# Nanobody substitutions against an SDR-like Ig domain-containing protein

The target is an SDR-like Ig domain-containing protein from an unclassified Microbacterium, possibly a single domain of it.

Target sequence: MVGVTSITGPTPGGQLTVGDVATLKGTWDATAANPQPGEAFTIGLPAQFDFPEAITFPLWGVDDNGDPISYGTCITDPATSVATCTLSDAVAGRIDISGTWEFDIEAVEATELKAVEFDLNGAKVPRCGPAPVSRSRGRRRW

Starting nanobody, numbered sequentially: EVQLVESGGGLVQAGGSLRLSCVASGIDIDDSWMAWYRQPPGNERDWVATITPGKTYYADSVKGRFTVSRDNAKNTLYLQMNSLEPEDTATYYCWDFYRDIWGQGTLVTVSS

The two are predicted to dock like this:
């Protein structure tokens, strides 16, 4: 399954403000599944966030020893606010595989909600803070 | 821009110890997946160690001698190398899984 583990802005533990770039980190877990090459999962951002740019990057995990291995490819799409990760042939014949994903997101809309909803492979998943607030400080590097 | 900068390499006698540093800028390494690799002279890069938020992993050739760790406040990844052997002679690189970026490397030479 797909999950979000953290959203970390420029100030760890601090609030996000509109204009901040944060790192969104999550997991994917095919334990008890039989993942096939070409299967995909999606991550949909809530209205408060967007992707700052379209990027392509490996879907990372580790092999049985802990050596880094790519299990696929992820693509972010700022036009739709959706990331798609597609499994490669590296998953063939493997069971109980899992890994992580992470990418930059930009806070584009403030909210007073205590939680914002991510669309994790079609499931709406609420995530408690940090949520963006109105900006009162200068801009940051990303 | 994202950069990783290794330091702490040098010449050390067999049996000695050395701690390498990898300072990150432009990214927050907290809870990041990162690794150390090494490239012996005239050879390809070999995996050394991986650090994830909850786990560390080591190549068989370094288990028990090397320890990977990080200091999130300094945004720095470390590799503590003990009981060094001449076969550990290499340029050591840190690598960020997520951004697929490498440092410039730091040379470690272990003399017999």
């Amino acid at each position: 399954m797909v999950g979000v583990t953290s959203i970390t802005g420029p100030t760890p533990g601090g609030q996000l403000t509109v204009g901040d770039v944060a790192t969104l980190k999550g997991t994917w877990d095919a334990t008890a599944a039989n993942p096939q090459p070409g299967e995909a999962f999606t991550i949909g951002l809530p209205a408060q966030f967007d992707f700052p740019e379209a990027i392509t990057f490996p879907l990372w995990g580790v092999d049985d020893n802990g050596d880094p291995i790519s299990y696929g490819t992820c693509i972010t799409d700022p036009a739709t606010s959706v990331a798609t990760c597609t499994l490669s042939d590296a998953v063939a014949g493997r069971i109980d595989i899992s890994g992580t994903w992470e990418f930059d997101i930009e806070a584009v809309e403030a909210t007073e909600l205590k939680a914002v909803e991510f669309d994790l492979n079609g499931a709406k998943v609420p995530r408690c803070g940090p949520a963006p607030v109105s900006r009162s400080r200068g801009r940051r590097r990303w | 821009e994202v950069q990783l900068v290794e330091s702490g390499g040098g010449l050390v006698q067999a049996g000695g110890s050395l701690r390498l540093s990898c300072v990150a800028s432009g990214i927050d390494i907290d809870d990041s997946w990162m690794a150390w690799y090494r490239q012996p002279p005239g050879n390809e890069r070999d995996w050394v160690a991986t650090i994830t938020p909850g786990k560390t992993y080591y190549a068989d050739s370094v288990k028990g001698r090397f320890t990977v760790s990080r200091d999130n406040a300094k945004n720095t990844l470390y590799l503590q190398m003990n009981s060094l052997e001449p076969e550990d002679t290499a340029t050591y690189y840190c690598w960020d899984f997520y951004r697929d970026i490498w440092g410039q490397g730091t040379l470690v030479t272990v003399s017999s």

All structures and binding outcomes here are computed predictions, not measurements.

## Gly26→Asp, Trp95→Phe, Tyr98→Trp

In the starting nanobody, the first template, Gly26 has no steady contact. In CDR3, Trp95 rests on target Trp60 and Pro68, and Tyr98 on target Glu102. The predicted effect is strongly negative. No reliable pose emerges to explain why, and the template stays.

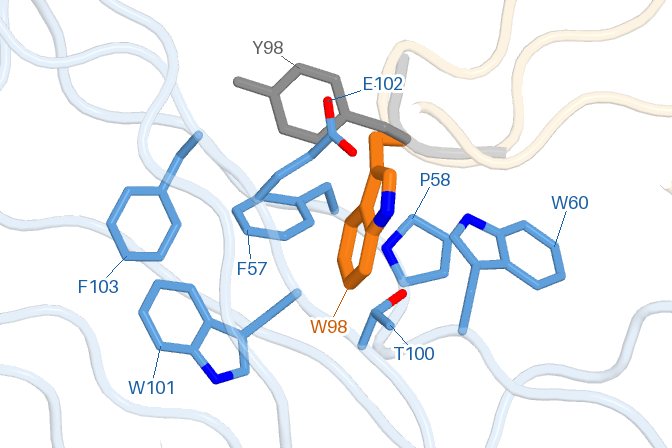
Tyr98→Trp overlaid on the template's pose, with the old side chain gray, the new one orange, and target residues including Trp60 and Glu102 blue. The close-ups each come from a single predicted structure, whose polar contacts are dashed; the text follows the consensus of the predictions, so the two can differ.

## Ser32→Leu, Tyr57→Arg, Arg99→Ile

Ser32 hydrogen-bonds to target Lys25, Tyr57 lies against target Gly66, and Arg99 forms salt bridges with target Glu102 and Asp104. The variant is predicted to destabilize the complex greatly and is dropped. Its placement is uncertain, but leucine and isoleucine cannot make those polar side-chain contacts, a plausible cost.

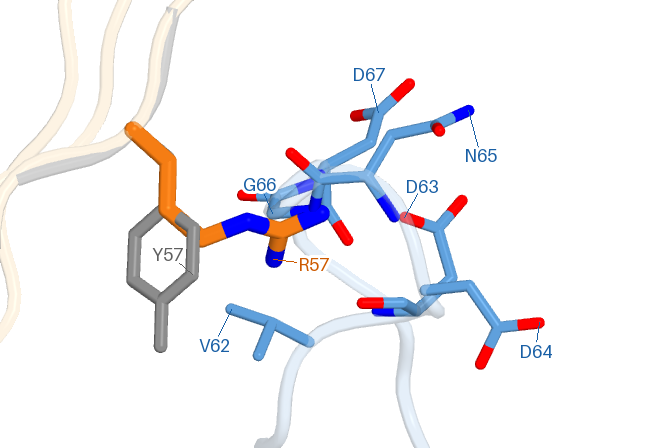
Tyr57→Arg overlaid on the template's pose, near target Val62 and Gly66.

## Tyr58→Phe, Trp95→Tyr, Phe97→Trp

Tyr58 grazes target Asn65. Trp95 and Phe97 both meet target Trp60 and Pro68, and Phe97 adds contact with target Val62 and a backbone hydrogen bond to target Trp60. A large negative effect is predicted, so the template stands. No dependable pose results; the resized rings may fit poorly together.

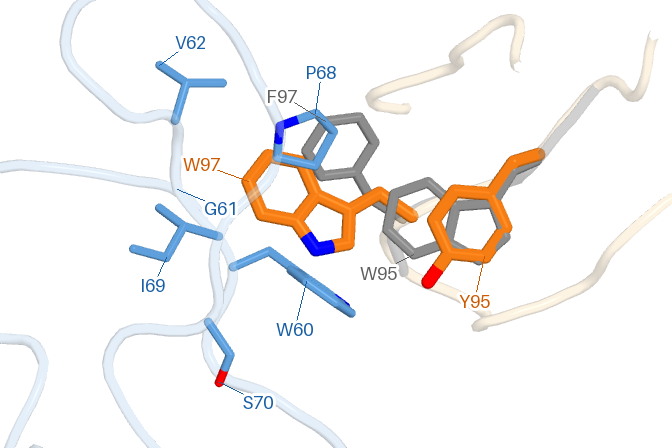
Phe97→Trp and Trp95→Tyr overlaid on the template's pose, beside target Trp60 and Pro68.

## Asp28→Ile, Asp30→Gln, Phe97→Pro

In CDR1, Asp28 brushes target Thr8 and Lys25, and the Asp30 backbone hydrogen-bonds to that lysine. Phe97 sits against target Trp60, Val62 and Pro68. These substitutions are predicted to stabilize the complex greatly, and the variant becomes the template.

Ile28 packs against target Thr8 and Pro12, and both its backbone and that of Gln30 bond to target Lys25. Pro97 touches only target Trp60. Binder Asp31 gains target Thr5 and Ser6, and binder Trp33 gains target Pro68, while binder Thr50 loses its bond to target Gly66. Isoleucine probably suits the uncharged patch better than aspartate, and proline may stiffen CDR3, but their contributions cannot be separated.

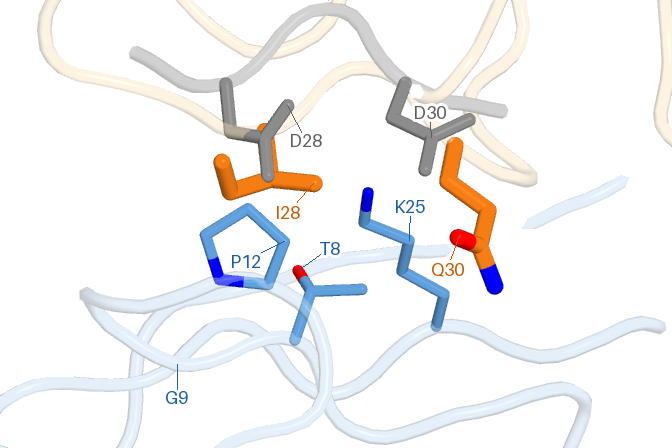
Asp28→Ile and Asp30→Gln with target Thr8, Pro12 and Lys25.

## Tyr57→Asp, Tyr98→Thr

Tyr57 covers target Val62 and Gly66. Tyr98 now nestles among target Phe57, Trp60, Trp101 and Glu102, hydrogen-bonding to target Thr100 and Trp101. The predicted effect is sharply negative, and the template is kept. The variant has no trustworthy pose, perhaps because small polar side chains cannot replace the rings' packing.

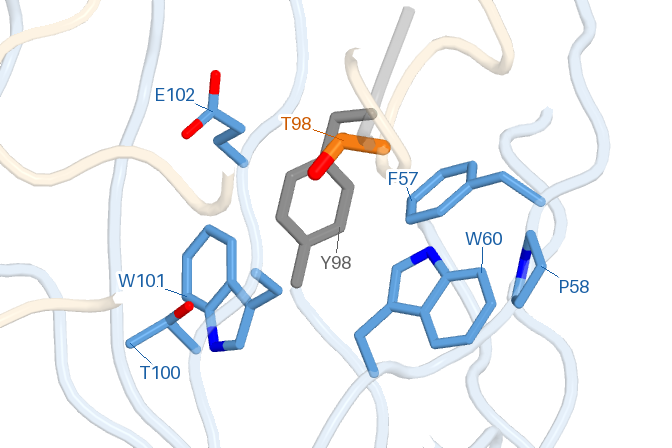
Tyr98→Thr among target Phe57, Trp60 and Trp101.

## Thr52→Val, Arg99→Lys

Thr52 in CDR2 has no consistent partner. Arg99 hydrogen-bonds to target Thr23 and pairs with target Glu102 and Asp104. The predicted effect is positive, and both substitutions enter the template.

Val52 reaches target Thr100, while Lys99 keeps target Thr23 and Asp104 but gives up the other salt bridge. Binder Trp33 gains a backbone bond to target Glu102. Binder Tyr98 trades its bonds to the target's Thr100 side chain and Trp101 backbone for the target's Trp60 backbone. Added nonpolar contact, with the positive charge preserved, may explain the gain.

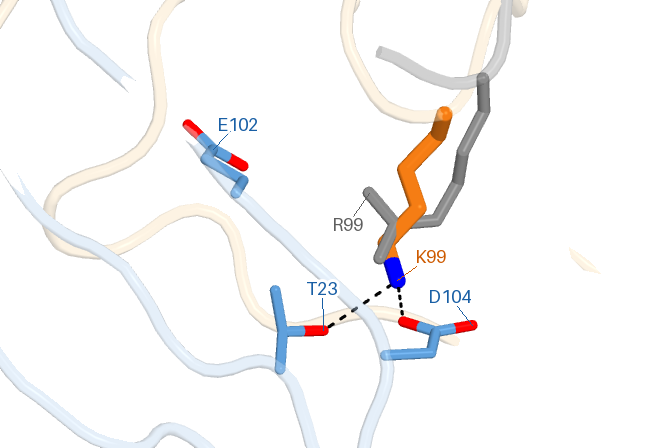
Arg99→Lys with target Thr23, Glu102 and Asp104.

## Ile28→Tyr, Pro97→Ser, Tyr98→Trp

Ile28 contacts target Thr8 and Lys25, Pro97 leans on target Trp60, and Tyr98 occupies the aromatic site of target Phe57, Trp60 and Trp101. The variant is predicted to destabilize the complex and is set aside.

Tyr28 adds a hydrogen bond to the target Pro10 backbone, and Ser97 bonds to target Trp60 and Glu102. Trp98, however, leaves the aromatic site for target Glu102, Phe103 and Asp104. Binder Trp33 loses target Trp60 and Pro68, and binder Asp31 loses target Ser6. The larger ring at 98 may not fit, outweighing the new bonds.

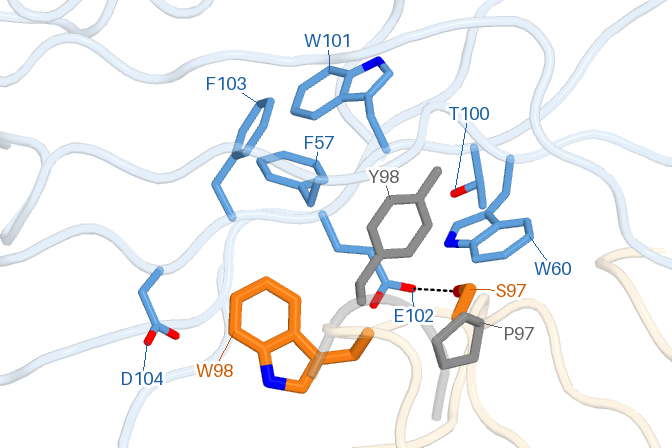
Tyr98→Trp and Pro97→Ser with target Trp60, Glu102 and Phe103.

## Ile29→Ala, Tyr57→Phe, Tyr98→Glu

Ile29 skims target Lys25, Tyr57 meets target Val62 and Gly66, and Tyr98 fills the aromatic site. Strong destabilization is predicted, leaving the template unchanged. The pose is unresolved, though glutamate would likely be unwelcome among hydrophobic rings and beside target Glu102.

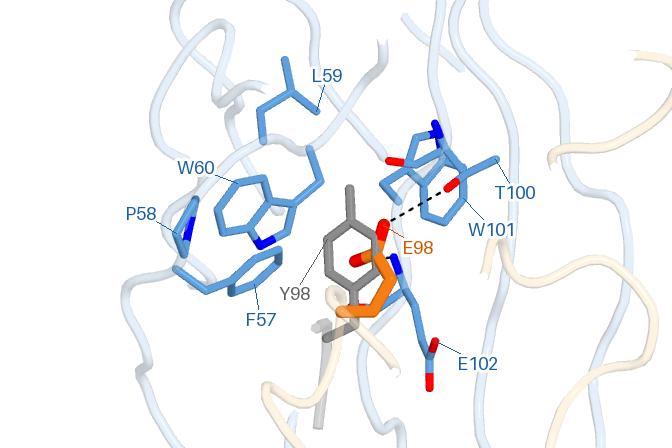
Tyr98→Glu with target Phe57, Trp60 and Glu102.

## Asp31→Arg, Ser32→Pro, Lys99→Thr

Asp31 touches target Thr5 and hydrogen-bonds to target Ser6. Ser32 bonds to target Lys25 and Glu102, and Lys99 to target Thr23 and Asp104. The predicted effect is large and negative, so nothing carries forward. No credible pose appears; possible causes include the missing salt bridge and a new positive charge near target Lys25.

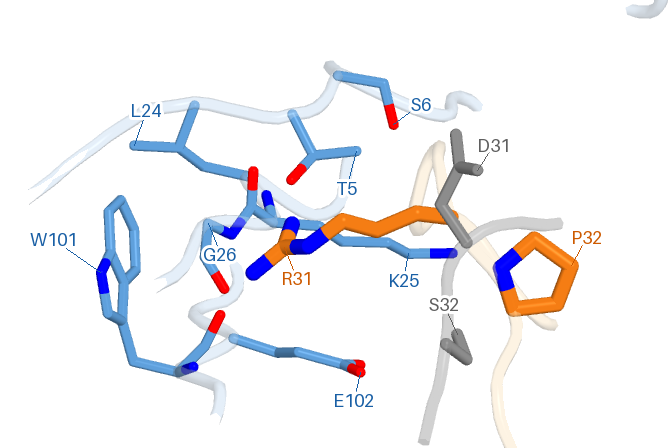
Asp31→Arg and Ser32→Pro overlaid on the template's pose, near target Thr5, Ser6 and Lys25.

## Asp31→Asn, Trp95→Ile

Asp31 engages target Thr5 and Ser6, while Trp95 lies on target Trp60 and Pro68. This pair is predicted to destabilize the complex severely and is discarded. Without a reliable pose, the lost charge and the lost ring both remain suspects.

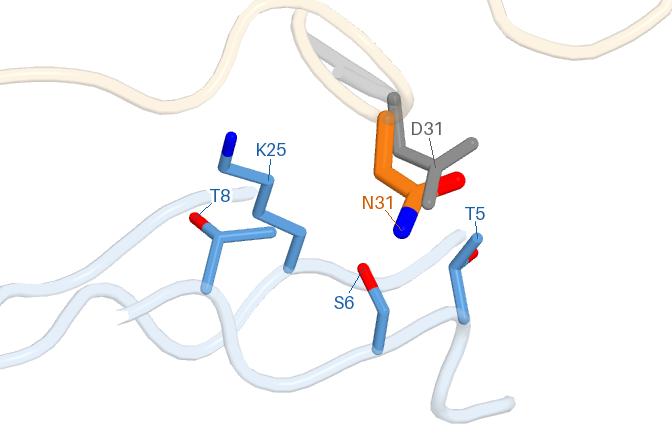
Asp31→Asn overlaid on the template's pose, beside target Thr5 and Ser6.

## Ser32→Trp, Tyr57→Gln, Tyr58→Leu

Ser32 bonds to target Lys25 and Glu102, Tyr57 covers target Val62 and Gly66, and Tyr58 scarcely reaches target Asn65. The predicted effect is strongly negative, and the template remains. The variant cannot be placed with confidence; tryptophan may be too bulky for serine's polar niche.

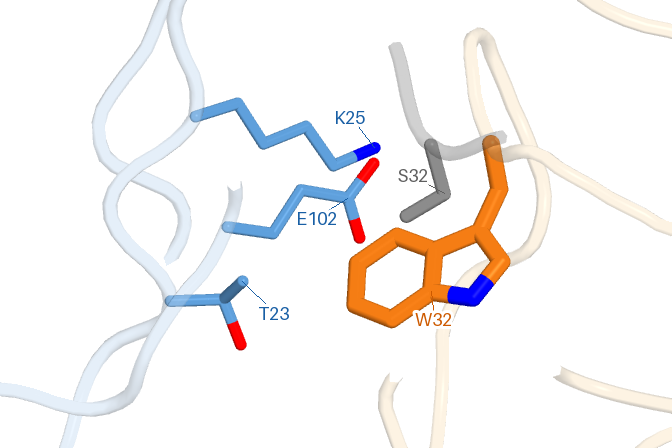
Ser32→Trp with target Thr23, Lys25 and Glu102.

## Trp33→Phe, Pro53→Ala, Tyr98→Phe

Trp33 spans target Trp60, Gly61, Val62, Pro68 and Thr100, and Pro53 grazes target Thr5. From the aromatic site, Tyr98 bonds to the target backbone at Trp60 and Thr100. The variant is predicted to stabilize the complex and takes over as the template.

Phe33 keeps its partners except target Thr100, which Ala53 now brushes. Phe98 retains its packing without the hydrogen bonds, suggesting that the ring matters more than the hydroxyl. Binder Trp47 gains target Asn65, while binder Thr50 and Pro97 bond to target Gly66 and Trp60, respectively. Smaller rings may let these neighbors settle closer.

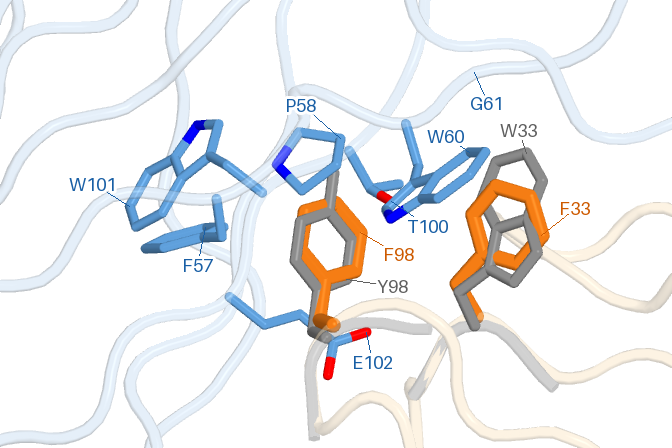
Tyr98→Phe and Trp33→Phe with target Phe57, Trp60 and Trp101.

## Phe33→Ile, Val52→Asn

Phe33 covers target Trp60, Gly61, Val62 and Pro68, with a backbone bond to target Glu102. Val52 rests on target Thr100. The predicted effect is negative, and neither substitution is kept.

Ile33 retains only target Pro68, a contact that binder Ala35 gains and binder Trp47 loses. Asn52 merely skims target Val62 and Thr100. Thinner hydrophobic packing is the likely cost.

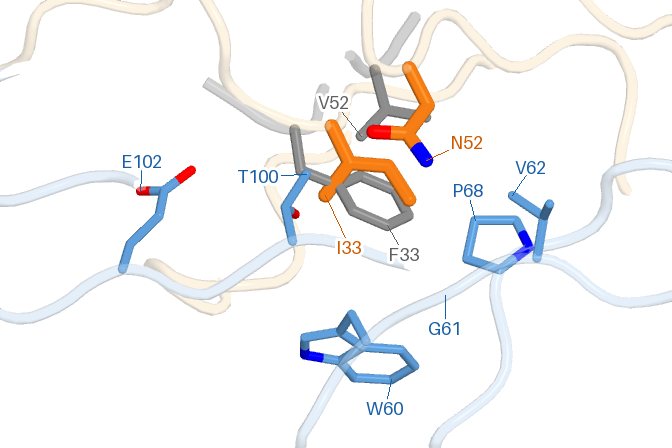
Phe33→Ile and Val52→Asn with target Val62, Pro68 and Thr100.

## Asp31→Ser, Ser32→Ala, Pro97→Ala

Asp31 contacts target Thr5 and Ser6, Ser32 bonds to target Lys25, and Pro97 engages target Trp60. A large destabilization is predicted, so the template holds.

Ala97 preserves proline's contacts, but Ser31 and Ala32 only brush target Lys25 and Glu102, respectively. Binder Phe33 loses its bond to target Glu102, as does binder Lys99 to target Thr23. The pattern suggests that CDR1's polar side chains help position the wider interface.

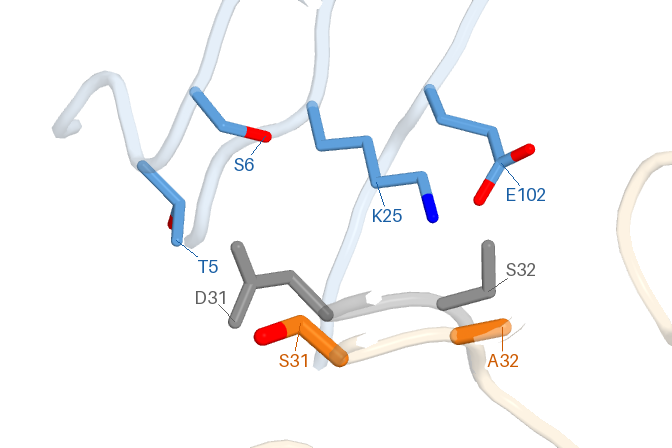
Asp31→Ser and Ser32→Ala with target Thr5, Ser6 and Lys25.

## Ser32→Asp, Ala35→Leu, Val52→Phe

Ser32 bonds to target Lys25, Ala35 lightly meets target Pro68, and Val52 touches target Thr100. The predicted effect is heavily negative, and the variant is dropped.

Leu35 packs against target Pro68, Phe52 shifts to target Gly61 and Val62, and binder Lys99 pairs with target Glu102. Yet Asp32 hardly reaches target Lys25 despite their opposite charges. Binder Ile28 loses its bond to that lysine, and binder Asp31 loses target Thr5 and Ser6. The added bulk may pry CDR1 away.

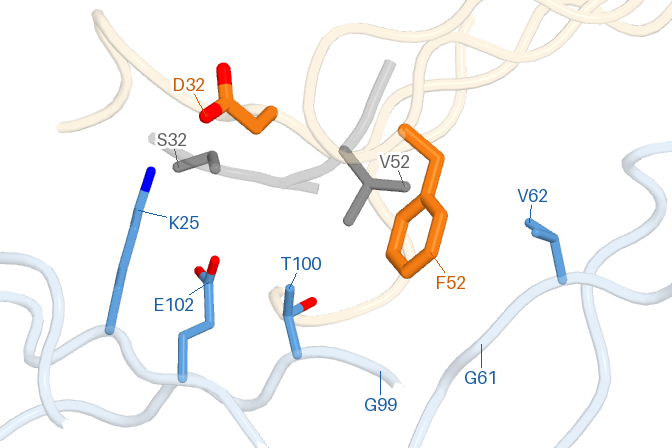
Val52→Phe and Ser32→Asp with target Lys25, Gly61 and Val62.

## The resulting design

The best design combines Asp28→Ile, Asp30→Gln, Trp33→Phe, Thr52→Val, Pro53→Ala, Phe97→Pro, Tyr98→Phe and Arg99→Lys. Together they are predicted to stabilize the complex greatly relative to the start, with a confidently modelled interface.

Final sequence: EVQLVESGGGLVQAGGSLRLSCVASGIIIQDSFMAWYRQPPGNERDWVATIVAGKTYYADSVKGRFTVSRDNAKNTLYLQMNSLEPEDTATYYCWDPFKDIWGQGTLVTVSS

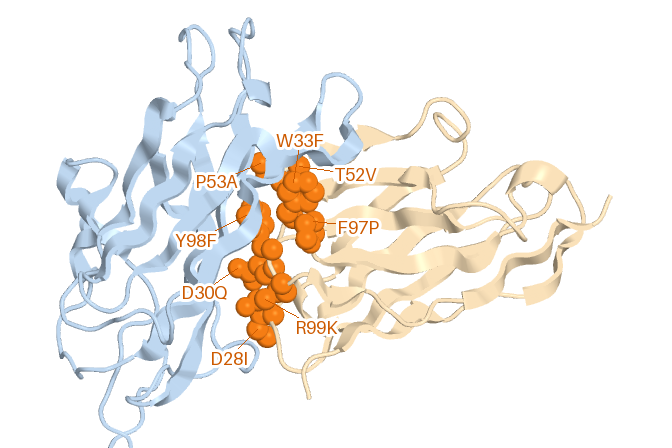
The whole complex, with the target pale blue, the binder pale orange and the substituted side chains as orange spheres.

## What the predictions favor

Because substitutions always come in groups, these preferences are inferences. The predictions favor a hydrophobic cluster around target Trp60, built from binder Phe33, Trp95, Pro97 and Phe98. Binder Trp47, Thr50 and Tyr57 hold the stretch around target Gly66, while the medium-sized nonpolar Ile28 and Val52 of the binder cover target Pro12 and Thr100, respectively.

Polar contacts flank this cluster. The favored binder has aspartate at 31 for target Ser6, serine at 32 and backbone bonds at 28 and 30 for target Lys25, and a positive charge at 99 for target Asp104.

The predictions disfavor every variant that replaces binder Asp31, Ser32, Tyr57 or Trp95, removes the ring at 33 or neutralizes 99. At binder position 98 they favor a single aromatic ring, and disfavor variants carrying a larger, small polar or acidic side chain.